The target was a FAS1-like dehydratase domain-containing protein from Bacillaceae. The site on it combined helices, bearing both hydrophobic and charged side chains, with neighbouring strands and loops.

Target sequence: MTQLLEGRRSEVVDITVTEQMVRDYLEVIGADMEQLHIPVTMPFIFWHKLETPWLHNAGTLVHGEQAFMTHVPLSIGSTYQCHVEVKRARTKGSMQFLEHVLEVKDGDQLMCESISTIIVIGGGSK

The binder was a 121-residue nanobody with this starting sequence: QVQLVESGGGLVQAGGSLRLSCAASGFNIFFFIMHWYRQAPGKEREWVAAILVMENITHYADSVKGRFTISRDNAKNTVYLQMNSLKPEDTAVYYCNVRLSGTDGDDKDYWGQGTQVTVSA

The predicted pose of the binder on its target:
Amino acid sequence: MTQLLEGRRSEVVDITVTEQMVRDYLEVIGADMEQLHIPVTMPFIFWHKLETPWLHNAGTLVHGEQAFMTHVPLSIGSTYQCHVEVKRARTKGSMQFLEHVLEVKDGDQLMCESISTIIVIGGGSK
Amino acid sequence: QVQLVESGGGLVQAGGSLRLSCAASGFNIFFFIMHWYRQAPGKEREWVAAILVMENITHYADSVKGRFTISRDNAKNTVYLQMNSLKPEDTAVYYCNVRLSGTDGDDKDYWGQGTQVTVSA
Repeated sequence: MTQLLEGRRSEVVDITVTEQMVRDYLEVIGADMEQLHIPVTMPFIFWHKLETPWLHNAGTLVHGEQAFMTHVPLSIGSTYQCHVEVKRARTKGSMQFLEHVLEVKDGDQLMCESISTIIVIGGGSK
Repeated sequence: QVQLVESGGGLVQAGGSLRLSCAASGFNIFFFIMHWYRQAPGKEREWVAAILVMENITHYADSVKGRFTISRDNAKNTVYLQMNSLKPEDTAVYYCNVRLSGTDGDDKDYWGQGTQVTVSA
């Protein structure tokens, strides 16, 4: 069950980093908005544009550990190829710990990664 | 069908507390930034608080910092606004808001119908 989730990955989606997207993110984190910039943590919000069927109707979702890796900075106005993959899955009792890696690419160039543990609580319904 | 339904408003004396709820359906709040706004009679709608639900990162308007707390319950797909030390100037209709990507790639605002908060002296 848990092992069947390792290697699950979303379709690749083109995501354009718009000025509005950056403003929304800067606002919620309380950052200065006078000169727009893309924080290294911003790729985290790309989740809402990706389809992750293995999380659909899963139990309660909780965010666990989080890390970011930046290889090449992103640019406002640019479009990137993004997807997310389950790299590791573990089960402890009624909880499933799913390590996801969200990759942001420009063609073959890996720009950055968001590594998120998503914990599914009670989703097994047995 | 995206829907936001606010509740928990009412009449309260100055210094009191209320907890507003925003129950969401048609999308999972976990992946989004959720907002509270308010609009007092004769005034423009103003932003109150935001939460980046997945990371539980929050930010507040200066006028409510230290008195209001935005939170969420992922199991109930619900965002809350705990309002403490209420003042008459907090009297307003409170709205929950989310910006979702449309199928055409443009983000669109979705609003609830609002819940009235009245703070009397």

Numbering runs sequentially along each chain and follows no antibody scheme. All structures and binding outcomes here were computational estimates, and none was measured. Each step made one edit to the parent sequence, meaning the best design up to that point, and only improvements were carried forward.

## Step 1: Position 30

The first edit was F to V at position 30, in CDR1, where the phenylalanine lay against target strand residues L61, V62, H63 and I118. For this variant, predicted affinity declined sharply. No reliable bound arrangement emerged, perhaps because valine, short and branched close to the backbone, suited this position poorly.

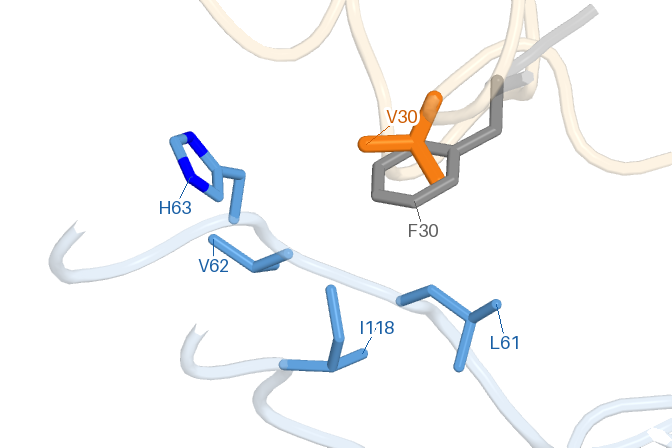
F to V at position 30 beside target L61, V62, H63 and I118, with the old side chain gray, the new one orange and target residues blue. Dashes in these pictures mark polar contacts in a single prediction; the description keeps to bonds found in a majority of the models.

## Step 2: Position 33

Binder I33, also in CDR1, touched target D24 and V28. With I to L at position 33, the target was predicted to find the nanobody a far looser partner. The binder could no longer be placed with confidence. Since these side chains are isomers, shape probably mattered more than hydrophobicity alone.

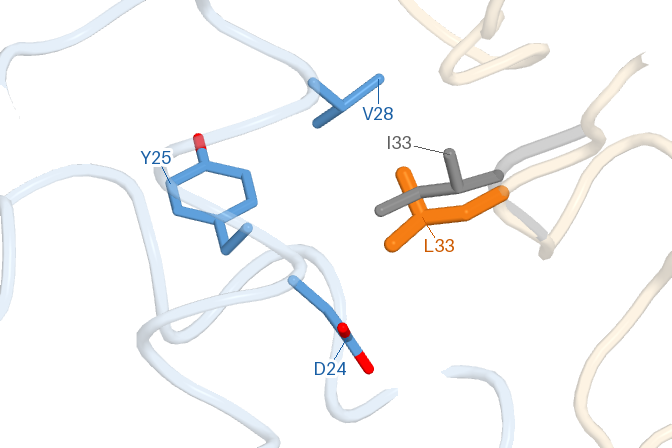
I to L at position 33, with target D24, Y25 and V28.

## Step 3: Position 30

F to Q at position 30 replaced the ring that met target L61, V62, H63 and I118. Modelled binding deteriorated greatly versus the parent sequence. The complex became uncertain, plausibly because a polar amide is costly to bury against a largely nonpolar patch.

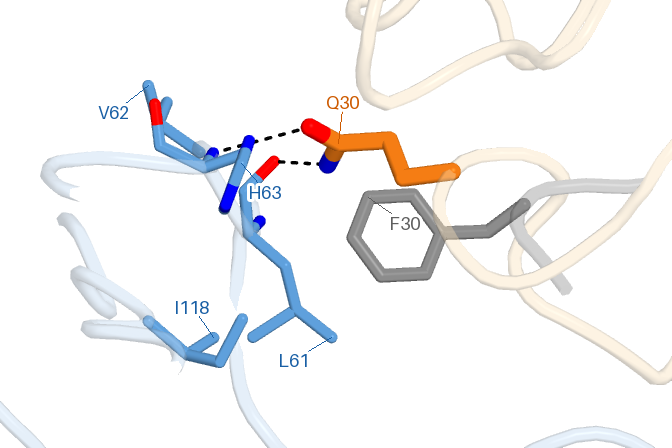
F to Q at position 30, with target L61, V62, H63 and I118.

## Step 4: Position 31

F to Y at position 31 added a hydroxyl to a CDR1 ring nestled among target W47, H48, L55 and L61. The variant was predicted to engage the target less strongly than the parent sequence did. Tyrosine kept target W47 and H48 but lost both leucines. Elsewhere, binder A75 left target T60, and binder R99 reached target Q20. The hydroxyl may have shifted the ring within its hydrophobic surroundings.

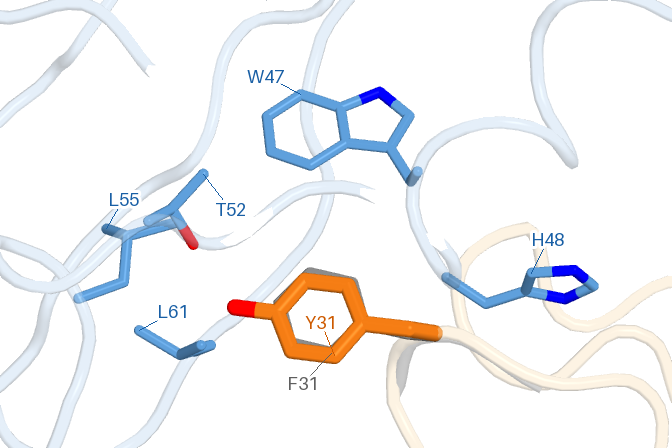
F to Y at position 31, with target W47, H48, T52, L55 and L61.

## Step 5: Position 101

S to G at position 101 removed a CDR3 side chain that only grazed target H48 and K49. Computed affinity improved greatly, and this variant became the parent sequence. Glycine made no lasting target contact, and binder L52 lost its contact with target I45, so the contacts did not explain the gain. Glycine's backbone freedom may have let the loop settle more comfortably.

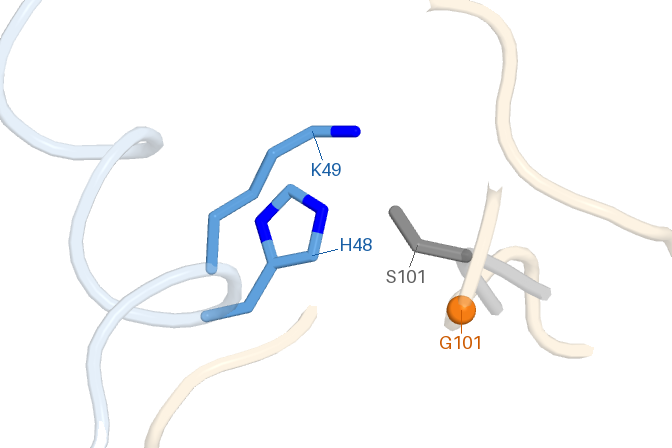
S to G at position 101, with target H48 and K49.

## Step 6: Position 33

I to L at position 33 was next tried alongside G101, where the isoleucine rested on target V28. The target was again expected to find this binder a much looser partner. No dependable complex was modelled, suggesting that the CDR3 edit had not relaxed the need for isoleucine's shape.

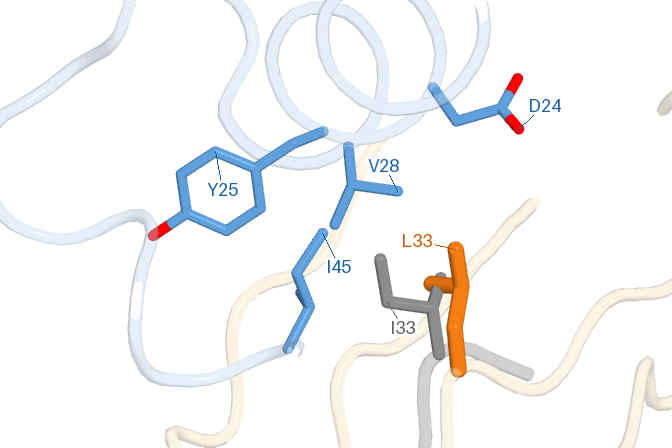
I to L at position 33, with target D24, Y25, V28 and I45.

## Step 7: Position 30

F to W at position 30 enlarged the aromatic group facing target L61, V62, H63 and I118. Predicted binding fell steeply relative to the parent sequence. The binder's placement was unresolved. Tryptophan's double ring was possibly too bulky for the available space.

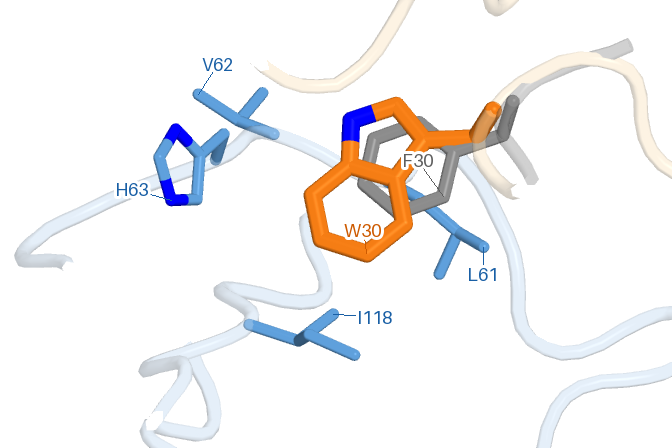
F to W at position 30, with target L61, V62, H63 and I118.

## Step 8: Position 106

D to S at position 106 replaced a CDR3 aspartate that hydrogen-bonded to target T18 and leaned on target Q20. In the prediction, this variant engaged the target far less strongly than the parent sequence did. Serine held no consistent contact. Although it can form hydrogen bonds, it likely lacked the reach or charge to substitute for the carboxylate.

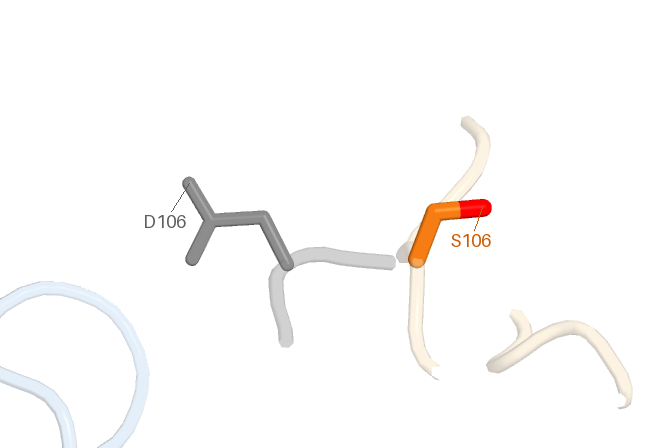
D to S at position 106, with the old binder laid onto the new pose and no target residue near enough to draw.

## Step 9: Position 54

Binder M54, in CDR2, lay against target F44, W47 and H63. With M to N at position 54, predicted affinity dropped markedly. No trustworthy binding geometry remained. Methionine's flexible, nonpolar chain fits well against aromatic rings, and the shorter, polar asparagine probably could not do the same.

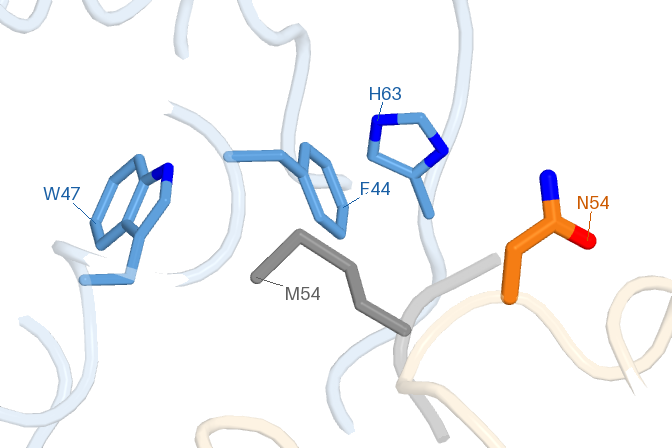
M to N at position 54, with the variant laid onto the earlier design's pose beside target F44, W47 and H63.

## Step 10: Position 32

F to N at position 32 exchanged a CDR1 ring resting on target H48 for a small amide. The target was predicted to find this binder a looser partner. Asparagine only brushed the histidine, which suggested that useful packing had been lost.

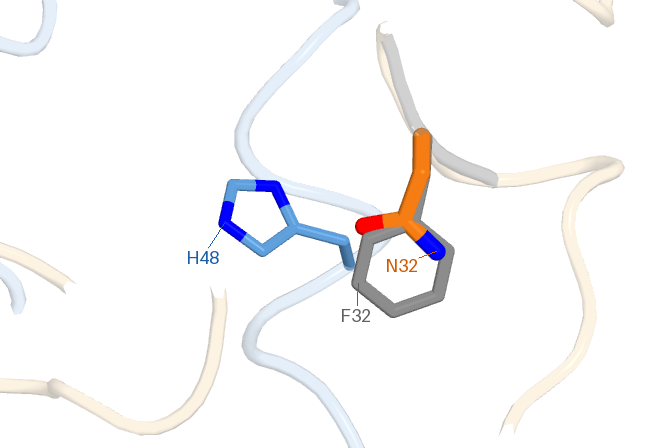
F to N at position 32, with target H48.

## Step 11: Position 30

F to V at position 30 was repeated with G101 present, the phenylalanine still touching target L61, V62, H63 and I118. Computed binding deteriorated severely versus the parent sequence. As before, the binder found no convincing placement, consistent with valine being a poor fit in either background.

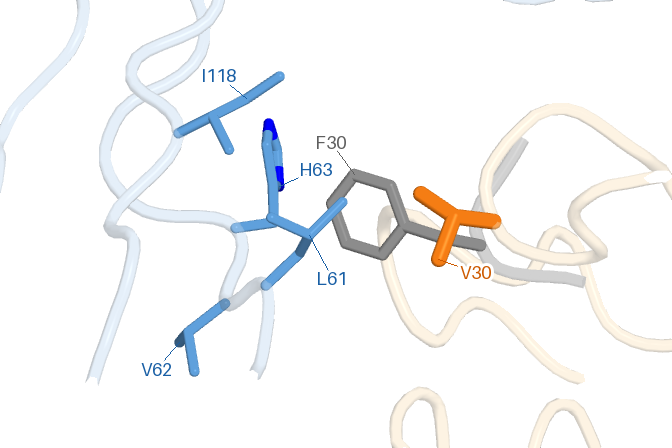
F to V at position 30, with target L61, V62, H63 and I118.

## Step 12: Position 32

F to L at position 32 put an aliphatic side chain where the ring met target H48. This variant was predicted to engage the target more strongly than the parent sequence did, and the edit was kept alongside G101. Leucine preserved the histidine contact, binder M54 gained target I118, and binder G102 formed a backbone hydrogen bond to target K49. Given the asparagine result, the position seemed to favor nonpolar packing without needing a ring.

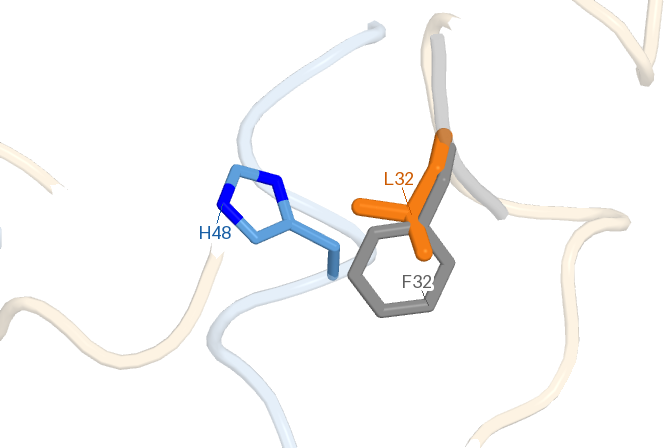
F to L at position 32, with target H48.

## Step 13: Position 55

E to R at position 55 reversed the charge of a CDR2 residue touching target F44 and H63. Predicted affinity improved, and R55 joined the parent sequence. Arginine retained both contacts and extended to target Q66 and F68, although binder M54 lost target I118. No salt bridge appeared, so the gain may have come from longer reach and the guanidinium group's suitability for aromatic neighbours.

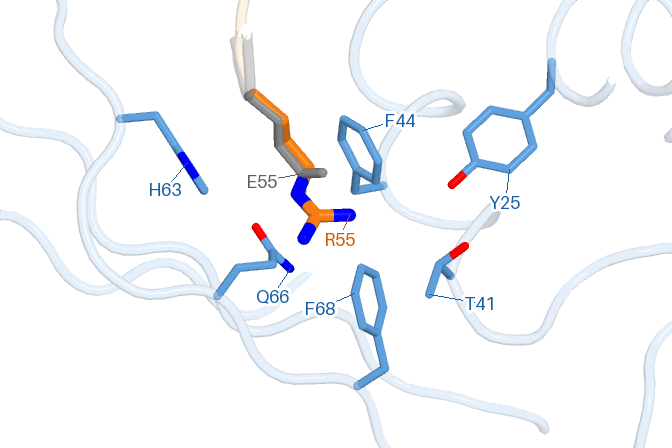
E to R at position 55, with target residues including F44, H63, Q66 and F68.

## Step 14: Position 30

F to L at position 30 replaced the ring on target L61, V62, H63 and I118 with a branched hydrophobic chain. The target was expected to find this an essentially unchanged partner, and the parent sequence kept F30.

Leucine only skimmed target L61. Binder F31 lost that residue, N74 lost its hydrogen bond to that residue's backbone, and A75 left target T60. Meanwhile, binder F31, L52 and M54 gained target F44, I45 and L61, respectively. Leucine apparently allowed a compensating rearrangement that valine, glutamine and tryptophan had not, though those were tried in earlier parent sequences.

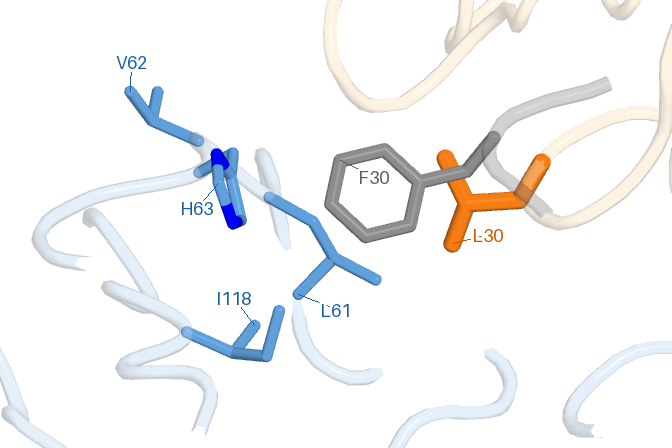
F to L at position 30, with target L61, V62, H63 and I118.

## Step 15: Position 52

L to G at position 52 removed a CDR2 side chain seated against target Y25, V28 and F44. Modelled binding weakened drastically compared with the parent sequence. No well-defined complex resulted, probably because glycine left a gap in the hydrophobic packing and may also have loosened the loop.

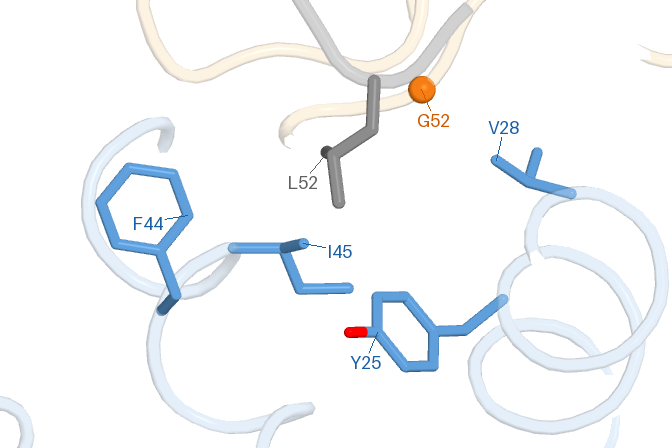
L to G at position 52, with target Y25, V28, F44 and I45.

## Step 16: Position 31

F to Y at position 31 was revisited, with the phenylalanine now contacting target W47, H48 and L61. The variant was predicted to engage the target less strongly than the parent sequence did. Tyrosine kept the first two contacts and traded target L61 for L55. Binder M54 gained target W47 and binder D106 added packing against target T18, but binder A75 left target T60. Both tyrosine variants thus gave up contacts with target L61 and T60, suggesting that the hydroxyl disturbed the fit along that strand.

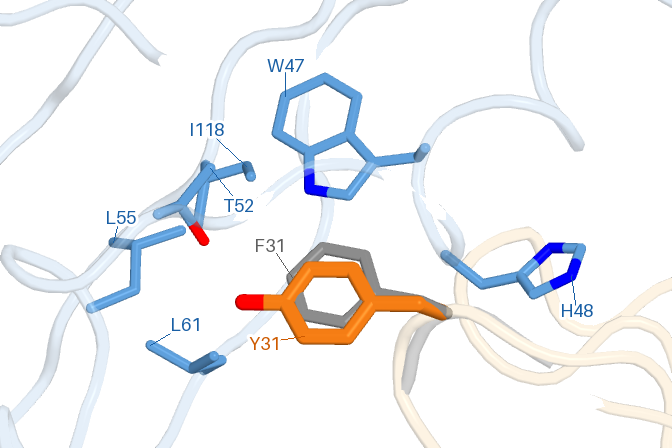
F to Y at position 31, with target residues including W47, H48, L55 and L61.

## The resulting design

The best design combined S to G at position 101, F to L at position 32 and E to R at position 55. Its predicted binding was far better than that of the starting nanobody, and its interface was modelled with confidence.

Final sequence: QVQLVESGGGLVQAGGSLRLSCAASGFNIFFLIMHWYRQAPGKEREWVAAILVMRNITHYADSVKGRFTISRDNAKNTVYLQMNSLKPEDTAVYYCNVRLGGTDGDDKDYWGQGTQVTVSA

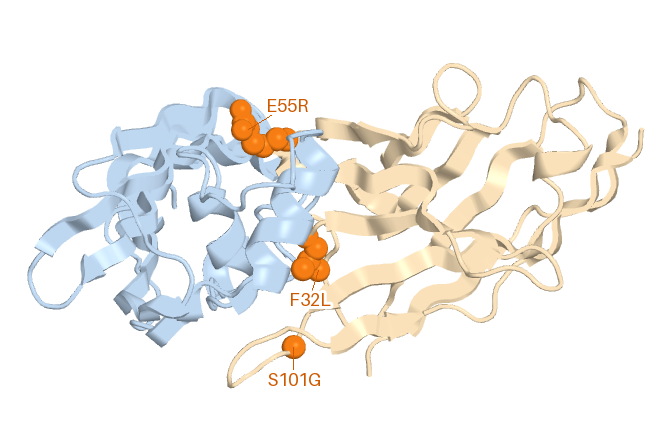
The whole final complex, with the target pale blue, the binder pale orange and the side chains that differ from the start as orange spheres.

## What this target wants from a binder

The predictions favored a closely fitted hydrophobic core: binder F30 on the target's strands, F31 and M54 between helix and strand, and I33 and L52 against the helices. Around it, they preferred leucine at binder position 32, arginine at 55, glycine at 101 and aspartate at 106. Salt bridges from binder R99 to target D24 and from binder D107 to target K49 also appeared in the final model, but no edit tested them.

The predictions argued against valine, glutamine or tryptophan at binder position 30, where leucine was tolerated without gain. They also disfavored tyrosine at 31, leucine at 33, asparagine at 32 or 54, glycine at 52 and serine at 106. Overall, they favored keeping the core nonpolar and treating even conservative changes to its shape with caution.